# Antibody mutations at the interface with a plasmid stabilization protein

The target is a plasmid stabilization protein from Verrucomicrobiae, possibly a single domain of it. The site spans its N-terminal strand and the neighbouring helices, and the binder is an antibody Fv. Nothing here is measured in the laboratory: every structure is modelled, and every effect is judged from the predicted interface.

Target sequence: MLDFQFHPEADREADHEFDYLRIHGGDIVASRFLDALEHAIHSCRSHPLLYRMFDKNIRRVILHKPFGEYYLPFVVLDKTIYILAVAHAKRKPFYWRDRLGDTKSL

Starting antibody: VH: EVQLQESGPSLVKPSQTLSLTCSVTGDSSILVNYNWIRKFPGNKLEYMGYIDFSGDTDYNPSLKSRISITRDTSKNQYYLQLNSVTTEDTATYYCARSKTSTNSLYWGQGTTLTVSS VL: DVLMTQTPLSLPVSLGDQASISCRSSQSVLLLEDLTFLEWYLQKPGQSPKLLIYKASNRASGVPDRFSGSGSGTDFTLKISRVEAEDLGVYYCFQGLHFPFTFGAGTKLELK

Predicted complex (target, then binder):
């Protein structure tokens, strides 16, 4: 099973979505979101190549029901899954794309 | 503010199992790892392993099947078990918190363990 | 495992001196061309290690500006522009990209 890392903005998005779901959906809904997130991360770490390339070298995993509007765009780099976002499908498509390796070039 | 406190015995005999507890207060993030690191006499540091937010673990191959890291989320406690200790396991043991996004370590106080007959 | 080679292992100084510590990794600790998983920790006598520098060059909160980190890929440097008594202790570099994560052997900064 590969190692994994989150982009710092993806980490922030996870905390934000958990807090949002806890406030508006209650503790049970928020806990189930964590379970769905855990399952999605475990799945892409175990079987990364089953997720077809979504955009260039970027793959995605969709969270299981009832969180199917959330997805994790990721790349496979060496022996690591790098998760770019905890994204809601209603946000602007590919808003996370600039998280790929361009901050140092500035 | 997150605070970490290690606890456990200060003396263990060779061949016994070391068991340490890390008690955590003030944690507000969900994607965090709890890490165990030890410092040997002579100041060498060794990264031992971690447990992630989902309860999955990864261990330094140097410790192989001797190490086990577990947790009790209801108590916000994290446990280190090291089997079949020798005098070479004498060290100061630290728990440390990191976010999965950075792996930067925020260390507890540490607890010194001596393995001696 | 990624070997972190730290030099010198002992660095005697007078207060007010500039100090420089080198860390070299056996593999690149750079991910995605801009994420450098290289950190510096200071362990003062009687204390636990504390983060000084993350991402090779960023000072952690509360760290004085006399500390600076630089480098890329495999070669990294920590500099202290004017050593103060509170800076004495053991400095470690650390890579947090390649599991198992690894530390340098440490550099003891001490008075002459």
């Amino acid at each position: 099973m590969l190692d994994f890392q989150f982009h710092p903005e993806a980490d922030r998005e996870a905390d934000h979505e958990f807090d949002y779901l806890r406030i508006h959906g209650g503790d049970i809904v928020a806990s189930r979101f964590l379970d769905a997130l855990e399952h999605a991360i475990h799945s892409c770490r175990s079987h990364p190549l089953l997720y077809r390339m979504f955009d260039k070298n970027i793959r995605r995993v969709i969270l299981h029901k009832p969180f199917g509007e959330y997805y994790l765009p990721f790349v496979v780099l060496d022996k690591t899954i790098y998760i770019l976002a905890v994204a809601h499908a209603k946000r602007k498509p590919f808003y996370w794309r600039d998280r790929l390796g361009d901050t140092k070039s500035l | 503010e997150v605070q970490l406190q290690e606890s456990g015995p200060s003396l263990v005999k060779p061949s016994q199992t070391l068991s340490l507890t890390c008690s955590v207060t003030g944690d507000s993030s969900i994607l965090v790892n709890y890490n165990w690191i030890r410092k040997f006499p002579g100041n060498k540091l060794e990264y031992m392993g971690y447990i992630d937010f989902s309860g999955d673990t990864d261990y330094n191959p140097s410790l192989k099947s001797r190490i086990s890291i577990t947790r009790d989320t209801s108590k916000n406690q994290y446990y280190l078990q090291l089997n079949s200790v020798t005098t070479e396991d004498t060290a100061t043991y630290y728990c440390a918190r990191s976010k999965t996004s950075t792996n930067s370590l925020y260390w507890g106080q540490g607890t010194t363990l001596t393995v001696s007959s | 495992d990624v070997l972190m080679t730290q030099t010198p292992l002992s660095l005697p100084v007078s207060l007010g001196d500039q100090a420089s510590i080198s860390c070299r990794s056996s593999q690149s600790v750079l991910l995605l061309e801009d994420l450098t998983f290289l950190e510096w920790y200071l362990q003062k006598p009687g204390q636990s290690p504390k983060l000084l520098i993350y991402k090779a060059s960023n000072r952690a909160s509360g760290v004085p500006d006399r500390f600076s980190g630089s480098g890329s890929g495999t070669d990294f440097t920590l500099k202290i522009s004017r050593v103060e008594a509170e800076d004495l202790g053991v400095y470690y570099c650390f890579q947090g990209l390649h599991f198992p994560f690894t530390f340098g052997a440490g550099t003891k900064l001490e008075l002459k």

Numbering is sequential along each chain. Antibody residues are marked heavy or light, and all others belong to the target.

Initially, heavy Ile30, Leu31 and Phe53 lie against a largely hydrophobic surface including Phe6, Ala14, Phe18, Leu34 and Ile41. Heavy Asp52 and Asp56 pair with Arg45, CDR-H3 runs from Phe4 to Asp11, and CDR-L1 meets Gln5, Leu77 and Tyr82.

## The light-chain loops and the helix at Glu38

Mutant 1 changes light Asp34 to Gly in CDR-L1, and predicted binding is stronger. The aspartate only grazes Gly101, and glycine makes no stable contact. Removing a charge or freeing the loop may help, though the contacts do not show why. This becomes the running best.

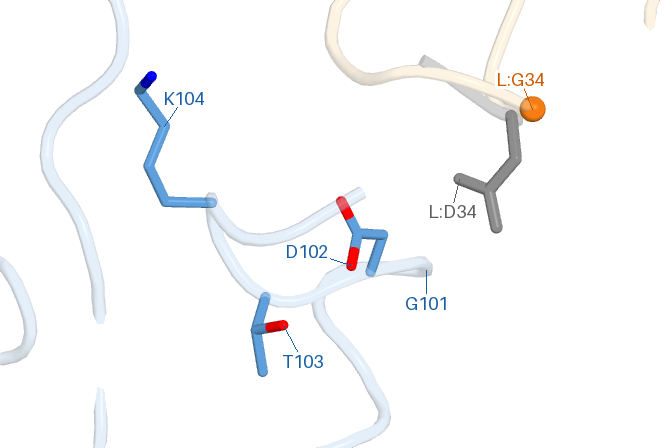
Light Asp34 to Gly near Gly101 through Lys104, with the old side chain gray, the new one orange and target residues blue. Only one of the repeated predictions is pictured each time, with dashes for its possible hydrogen bonds; some don't hold up in repeat predictions, and the text doesn't count them.

Mutant 2 combines heavy Ser54 to Ala, light Phe37 to Lys and light Gly96 to Lys. Predicted binding is much stronger. Heavy Ala54 rests against Glu38 as the serine did, light Lys37 hydrogen-bonds to Gln5 where the ring merely packed, and light Lys96 brings a positive charge just within reach of Asp3. Heavy Phe53 also gains Phe6 and heavy Tyr50 bonds to Arg45, while CDR-L1 loses packing on Tyr82. The polar groups plausibly suit the strand's Asp3 and Gln5, but the credit is shared. All three mutations are carried forward.

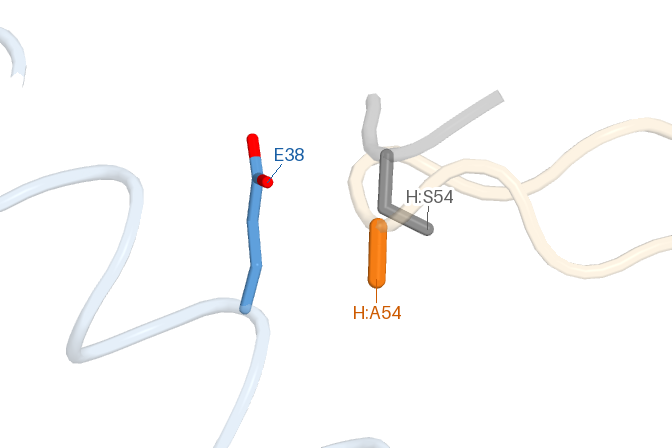
Heavy Ser54 to Ala beside Glu38.

Mutant 3 returns light Lys37 to Phe, making predicted binding much weaker. The lysine's hydrogen bond to Gln5 is unavailable to a phenyl ring, and the antibody can no longer be placed reliably. Since the starting design accommodates this ring, its cost probably depends on the other mutations now present. Light Lys37 stays.

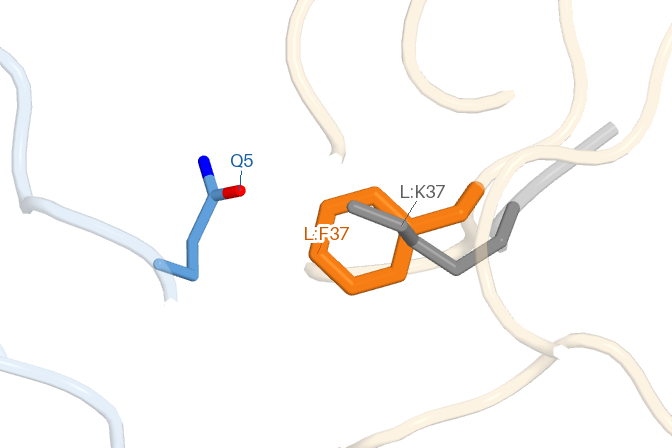
Light Lys37 to Phe beside Gln5.

In mutant 4, light Phe101 to Leu in CDR-L3, predicted binding is weaker. The ring's marginal contact with Asp3 disappears, heavy Asp56 loses packing on His42, and the Arg45 salt bridge passes from heavy Asp58 to heavy Asp56. The ring may brace the adjacent heavy loop, and it is retained.

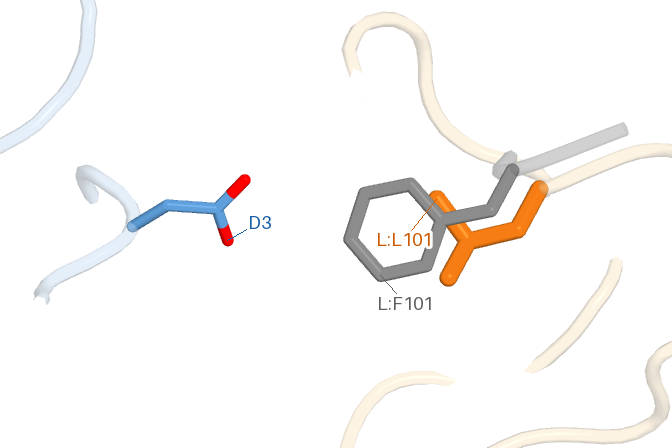
Light Phe101 to Leu near Asp3.

## The N-terminal strand and its flanks

Mutant 5 pairs heavy Thr100 to Asp with heavy Asn103 to Ser, both in CDR-H3. Predicted binding is much weaker, with no dependable pose. Heavy Thr100 had packed on Phe4 and Phe6 and shared a main-chain hydrogen bond with Phe6, while heavy Asn103 only brushed Phe4 and Gln5. A carboxylate seems ill suited to that aromatic surface, but either mutation could be responsible. Neither is kept.

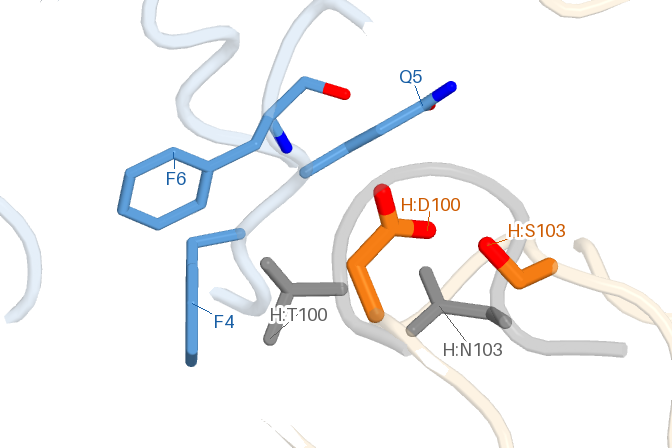
Heavy Thr100 to Asp and heavy Asn103 to Ser beside Phe4, Gln5 and Phe6.

Light Leu35 to Asn and light Lys96 to Gly together give mutant 6 weaker predicted binding. The leucine's packing on Leu106 gives way to a glancing contact with Tyr82, and the glycine brushes Gln5 where the lysine approached Asp3. Heavy Phe53 also trades Phe6 for Leu34. Lost hydrophobic contact and lost charge could each contribute, and the running best is unchanged.

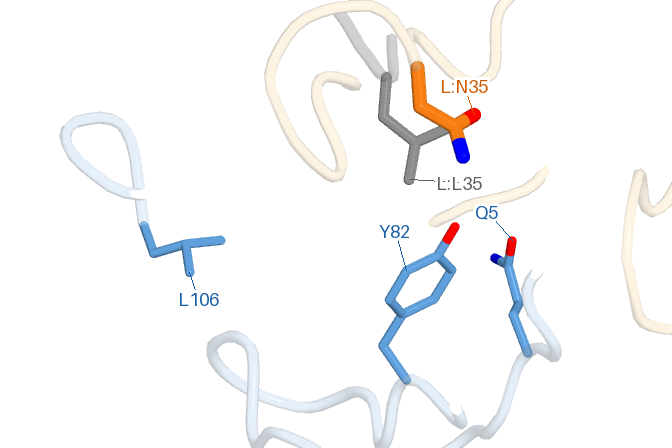
Light Leu35 to Asn with Gln5, Tyr82 and Leu106.

## CDR-H2, CDR-H3 and the surface from Phe4 to Arg45

Mutant 7 carries heavy Tyr50 to His, heavy Phe53 to Leu and heavy Asp58 to Asn. Its predicted binding is much weaker. The phenylalanine spans Phe4, Phe6, Leu37, Glu38 and Ile41, whereas the smaller leucine misses Phe6 and Leu37. Heavy positions 50 and 58 both release Arg45, although heavy Asp56 picks it up. Poorer filling of the hydrophobic patch and fewer polar partners are both plausible causes. The set is dropped.

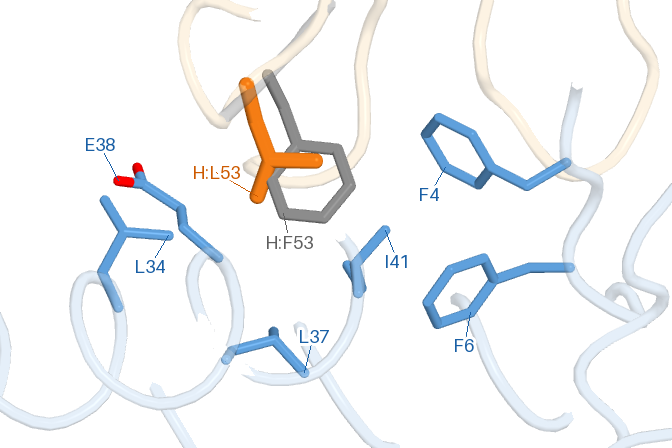
Heavy Phe53 to Leu among Phe4, Phe6, Leu34, Leu37, Glu38 and Ile41.

Heavy Asp56 to Leu, alone in mutant 8, leaves predicted binding much weaker. Leucine still lies against His42 but cannot hydrogen-bond to it, and contact with Met1 is lost. So are the heavy Asp58 salt bridge to Arg45 and heavy Phe53's packing on Phe6. The short carboxylate appears to help seat the whole loop, and it stays.

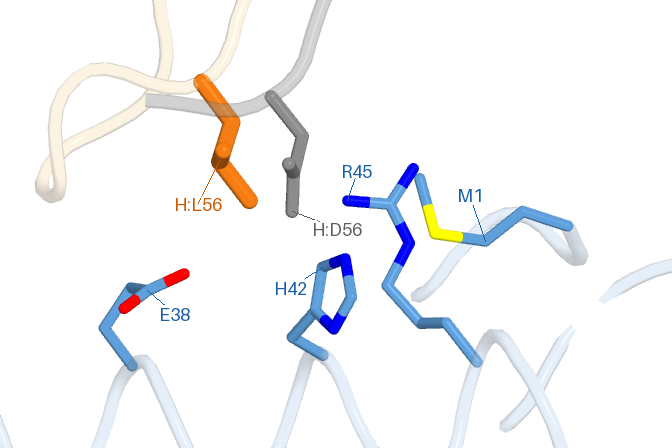
Heavy Asp56 to Leu with Met1, Glu38, His42 and Arg45.

Mutant 9 isolates heavy Asn103 to Ser. Predicted binding is much weaker, and the model finds no reliable pose. The asparagine's faint contacts with Phe4 and Gln5 do not explain this; its amide may support the shape of CDR-H3. This mutation could account for mutant 5 by itself, leaving the effect of heavy Asp100 unknown. The asparagine is retained.

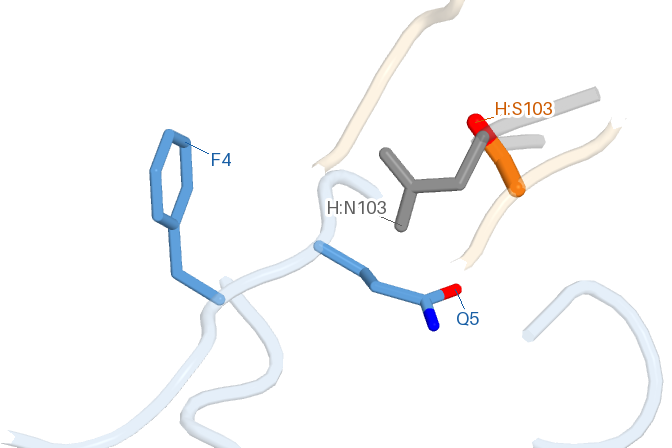
Heavy Asn103 to Ser near Phe4 and Gln5.

With heavy Ser29 to Ile, heavy Asp52 to Ile and heavy Asp56 to Phe, mutant 10 has much weaker predicted binding and no trustworthy placement. The serine hardly reached Asp15, but the aspartates supplied a salt bridge to Arg45 and a hydrogen bond to His42. Hydrophobic side chains can make neither, which fits mutant 8 without singling out a cause. None is adopted.

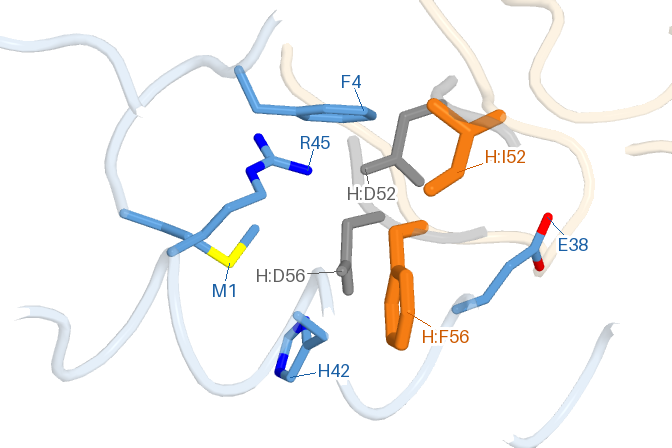
Heavy Asp56 to Phe and heavy Asp52 to Ile with Met1, Phe4, Glu38, His42 and Arg45.

Mutant 11 introduces heavy Tyr50 to Arg and heavy Asp52 to Thr, and predicted binding is stronger. The arginine gives up the tyrosine's hydrogen bond to Arg45 and forms a salt bridge with Asp3, despite sitting near Arg45's like charge. The threonine keeps the packing on Phe4 and loses the Arg45 salt bridge, which heavy Asp56 takes over. Asp3 and Arg45 now both have oppositely charged partners, a likely reason for the gain. The pair joins the running best.

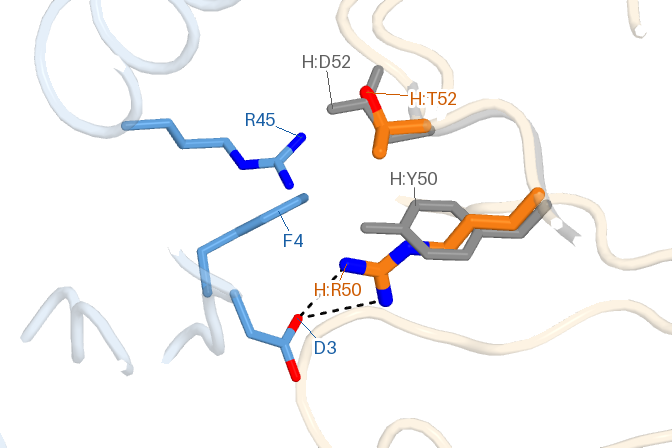
Heavy Tyr50 to Arg and heavy Asp52 to Thr with Asp3, Phe4 and Arg45.

Mutant 12 comprises heavy Ala54 to Ser, heavy Ser101 to Gly and heavy Asn103 to Leu. Predicted binding is much weaker, and the pose is uncertain. In the running best, heavy Ala54 touches Glu38, heavy Ser101 makes a backbone hydrogen bond to Gln5 and packs on Pro8 and Asp11, and heavy Asn103 now bonds to the Phe4 backbone. Glycine may loosen the loop and leucine lacks the amide, though their effects are not separated. All are discarded.

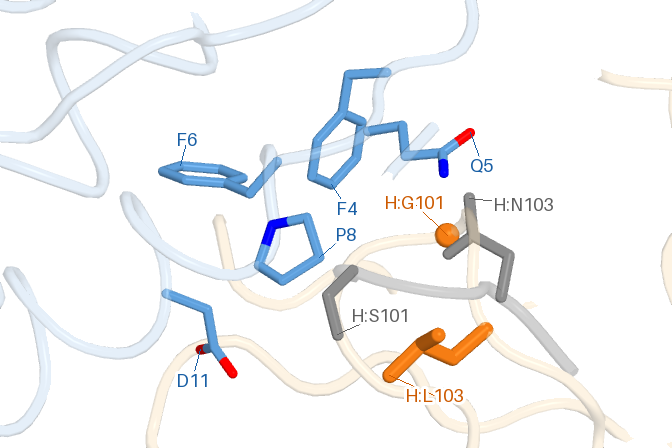
Heavy Ser101 to Gly and heavy Asn103 to Leu, overlaid on the earlier design's pose, with Phe4, Gln5, Phe6, Pro8 and Asp11.

## CDR-H1, CDR-H2 and the helical surface

In mutant 13, heavy Asn33 to Tyr, predicted binding is much weaker. Both side chains only skim Phe4, yet heavy Lys99 loses its salt bridge to Asp11 and light Lys55 its hydrogen bond to the Lys104 backbone. The bulky ring may displace neighbouring loops, and it is not kept.

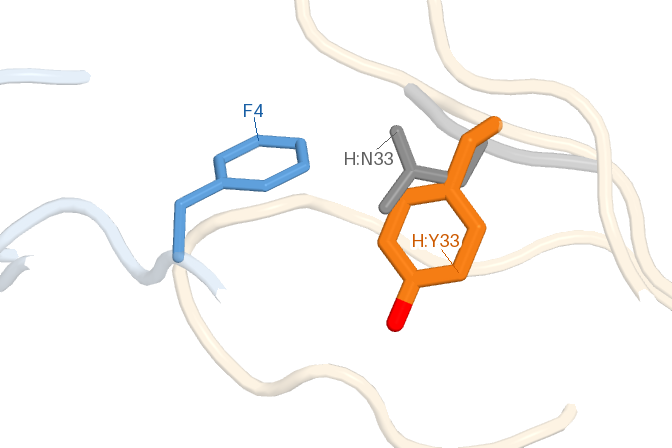
Heavy Asn33 to Tyr near Phe4.

Mutant 14 joins heavy Ser29 to Phe, heavy Ile30 to Val and light Lys37 to Pro, with weaker predicted binding. The new ring packs on Asp15, but valine, while holding Phe18 and Leu34, loses Ala14 and the backbone hydrogen bond to Asp15. Proline leaves Gln5 without its bond. That loss is survivable here, suggesting that mutant 3 also suffers from the ring's bulk. The running best stands.

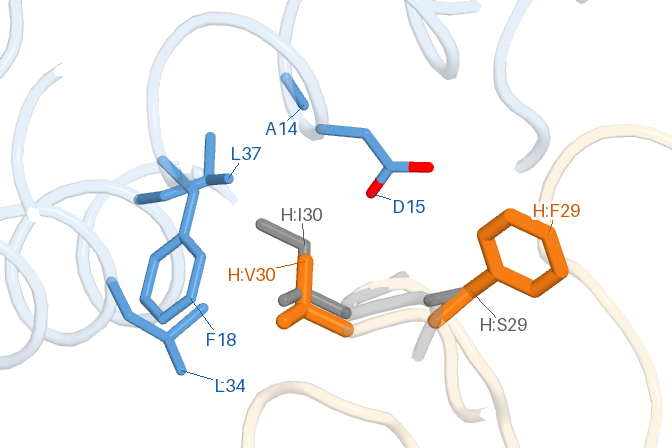
Heavy Ile30 to Val and heavy Ser29 to Phe with Ala14, Asp15, Phe18, Leu34 and Leu37.

Heavy Asp56 to Glu, heavy Asp58 to Gln and light Leu32 to Phe make mutant 15, whose predicted binding is much weaker. The longer glutamate keeps Met1 and the Arg45 salt bridge but leaves His42, and the neutral glutamine loses Arg45. Light Phe32 rests on Leu77 as the leucine did. Heavy Asn103's bond to Phe4 and light-chain contacts with Lys104 and Leu106 also disappear. Side-chain length may matter alongside charge, though no mutation is isolated and none is kept.

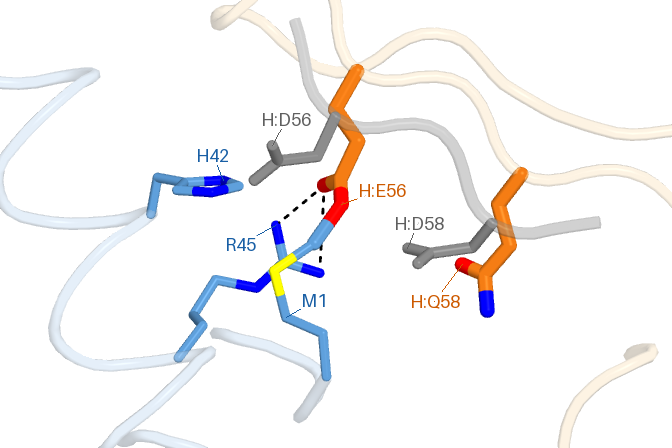
Heavy Asp56 to Glu and heavy Asp58 to Gln with Met1, His42 and Arg45.

For mutant 16, heavy Ser29 to Ile, heavy Arg50 to Ser and heavy Ala54 to Arg, predicted binding is much weaker and no pose is dependable. Heavy position 29 had little contact to lose, but serine at heavy position 50 cannot form the Asp3 salt bridge. Arginine might complement Glu38, yet may be too large where alanine lay against the helix. The set is rejected.

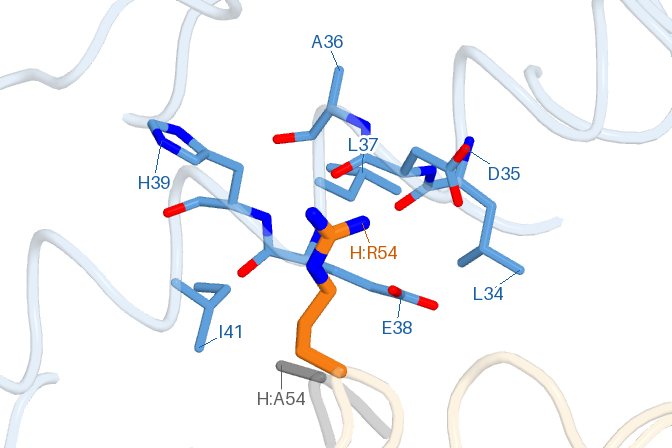
Heavy Ala54 to Arg, overlaid on the earlier design's pose, beside Leu34 through His39 and Ile41.

Mutant 17 changes heavy Asn33 to Ser, and predicted binding is weaker. The slight touch on Phe4 persists, so the contacts offer no explanation. With both a larger and a smaller replacement faring worse, asparagine may have a structural role, and it remains.

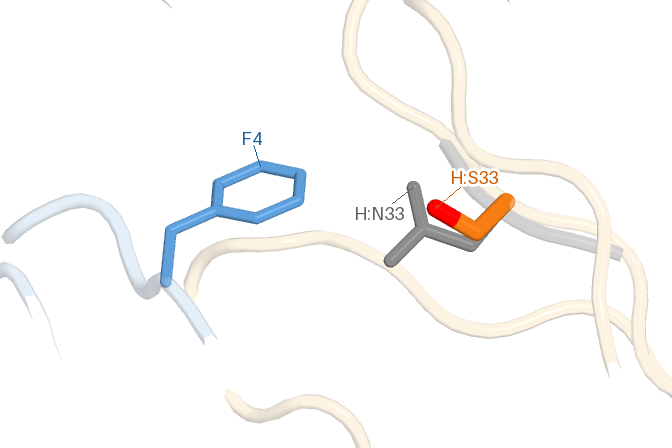
Heavy Asn33 to Ser near Phe4.

## What the predictions favor at this site

The overall best is mutant 11, with a confidently modelled interface and much stronger predicted binding than the start. It carries heavy Arg50, Thr52 and Ala54 and light Gly34, Lys37 and Lys96.

Its sequence: VH: EVQLQESGPSLVKPSQTLSLTCSVTGDSSILVNYNWIRKFPGNKLEYMGRITFAGDTDYNPSLKSRISITRDTSKNQYYLQLNSVTTEDTATYYCARSKTSTNSLYWGQGTTLTVSS VL: DVLMTQTPLSLPVSLGDQASISCRSSQSVLLLEGLTKLEWYLQKPGQSPKLLIYKASNRASGVPDRFSGSGSGTDFTLKISRVEAEDLGVYYCFQKLHFPFTFGAGTKLELK

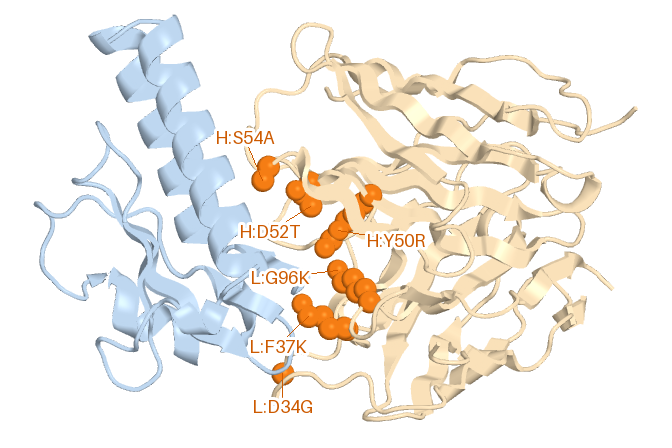
The whole complex, with the target pale blue, the antibody pale orange and side chains that differ from the start as orange spheres.

The predictions favor a hydrophobic centre: an aromatic ring at heavy position 53 spanning Phe4, Phe6, Leu37 and Ile41, with heavy Ile30 and Leu31 covering Ala14, Phe18 and Leu34. Along the N-terminal strand, they favor hydrogen bonds from heavy Thr100, Ser101 and Asn103 and light Lys37. Charges are best matched locally, with heavy Arg50 facing Asp3, heavy Lys99 facing Asp11, heavy Arg71 facing Glu38, and heavy Asp56 and Asp58 facing Arg45.

Single mutations give the firmest warnings: avoid a hydrophobic replacement for heavy Asp56, a phenyl ring at light position 37 in this background, and the loss of heavy Asn33, heavy Asn103 or light Phe101, even where direct contact looks slight. Combined mutations suggest, less certainly, keeping heavy position 54 small and preserving the bulk of heavy Ile30 and Phe53.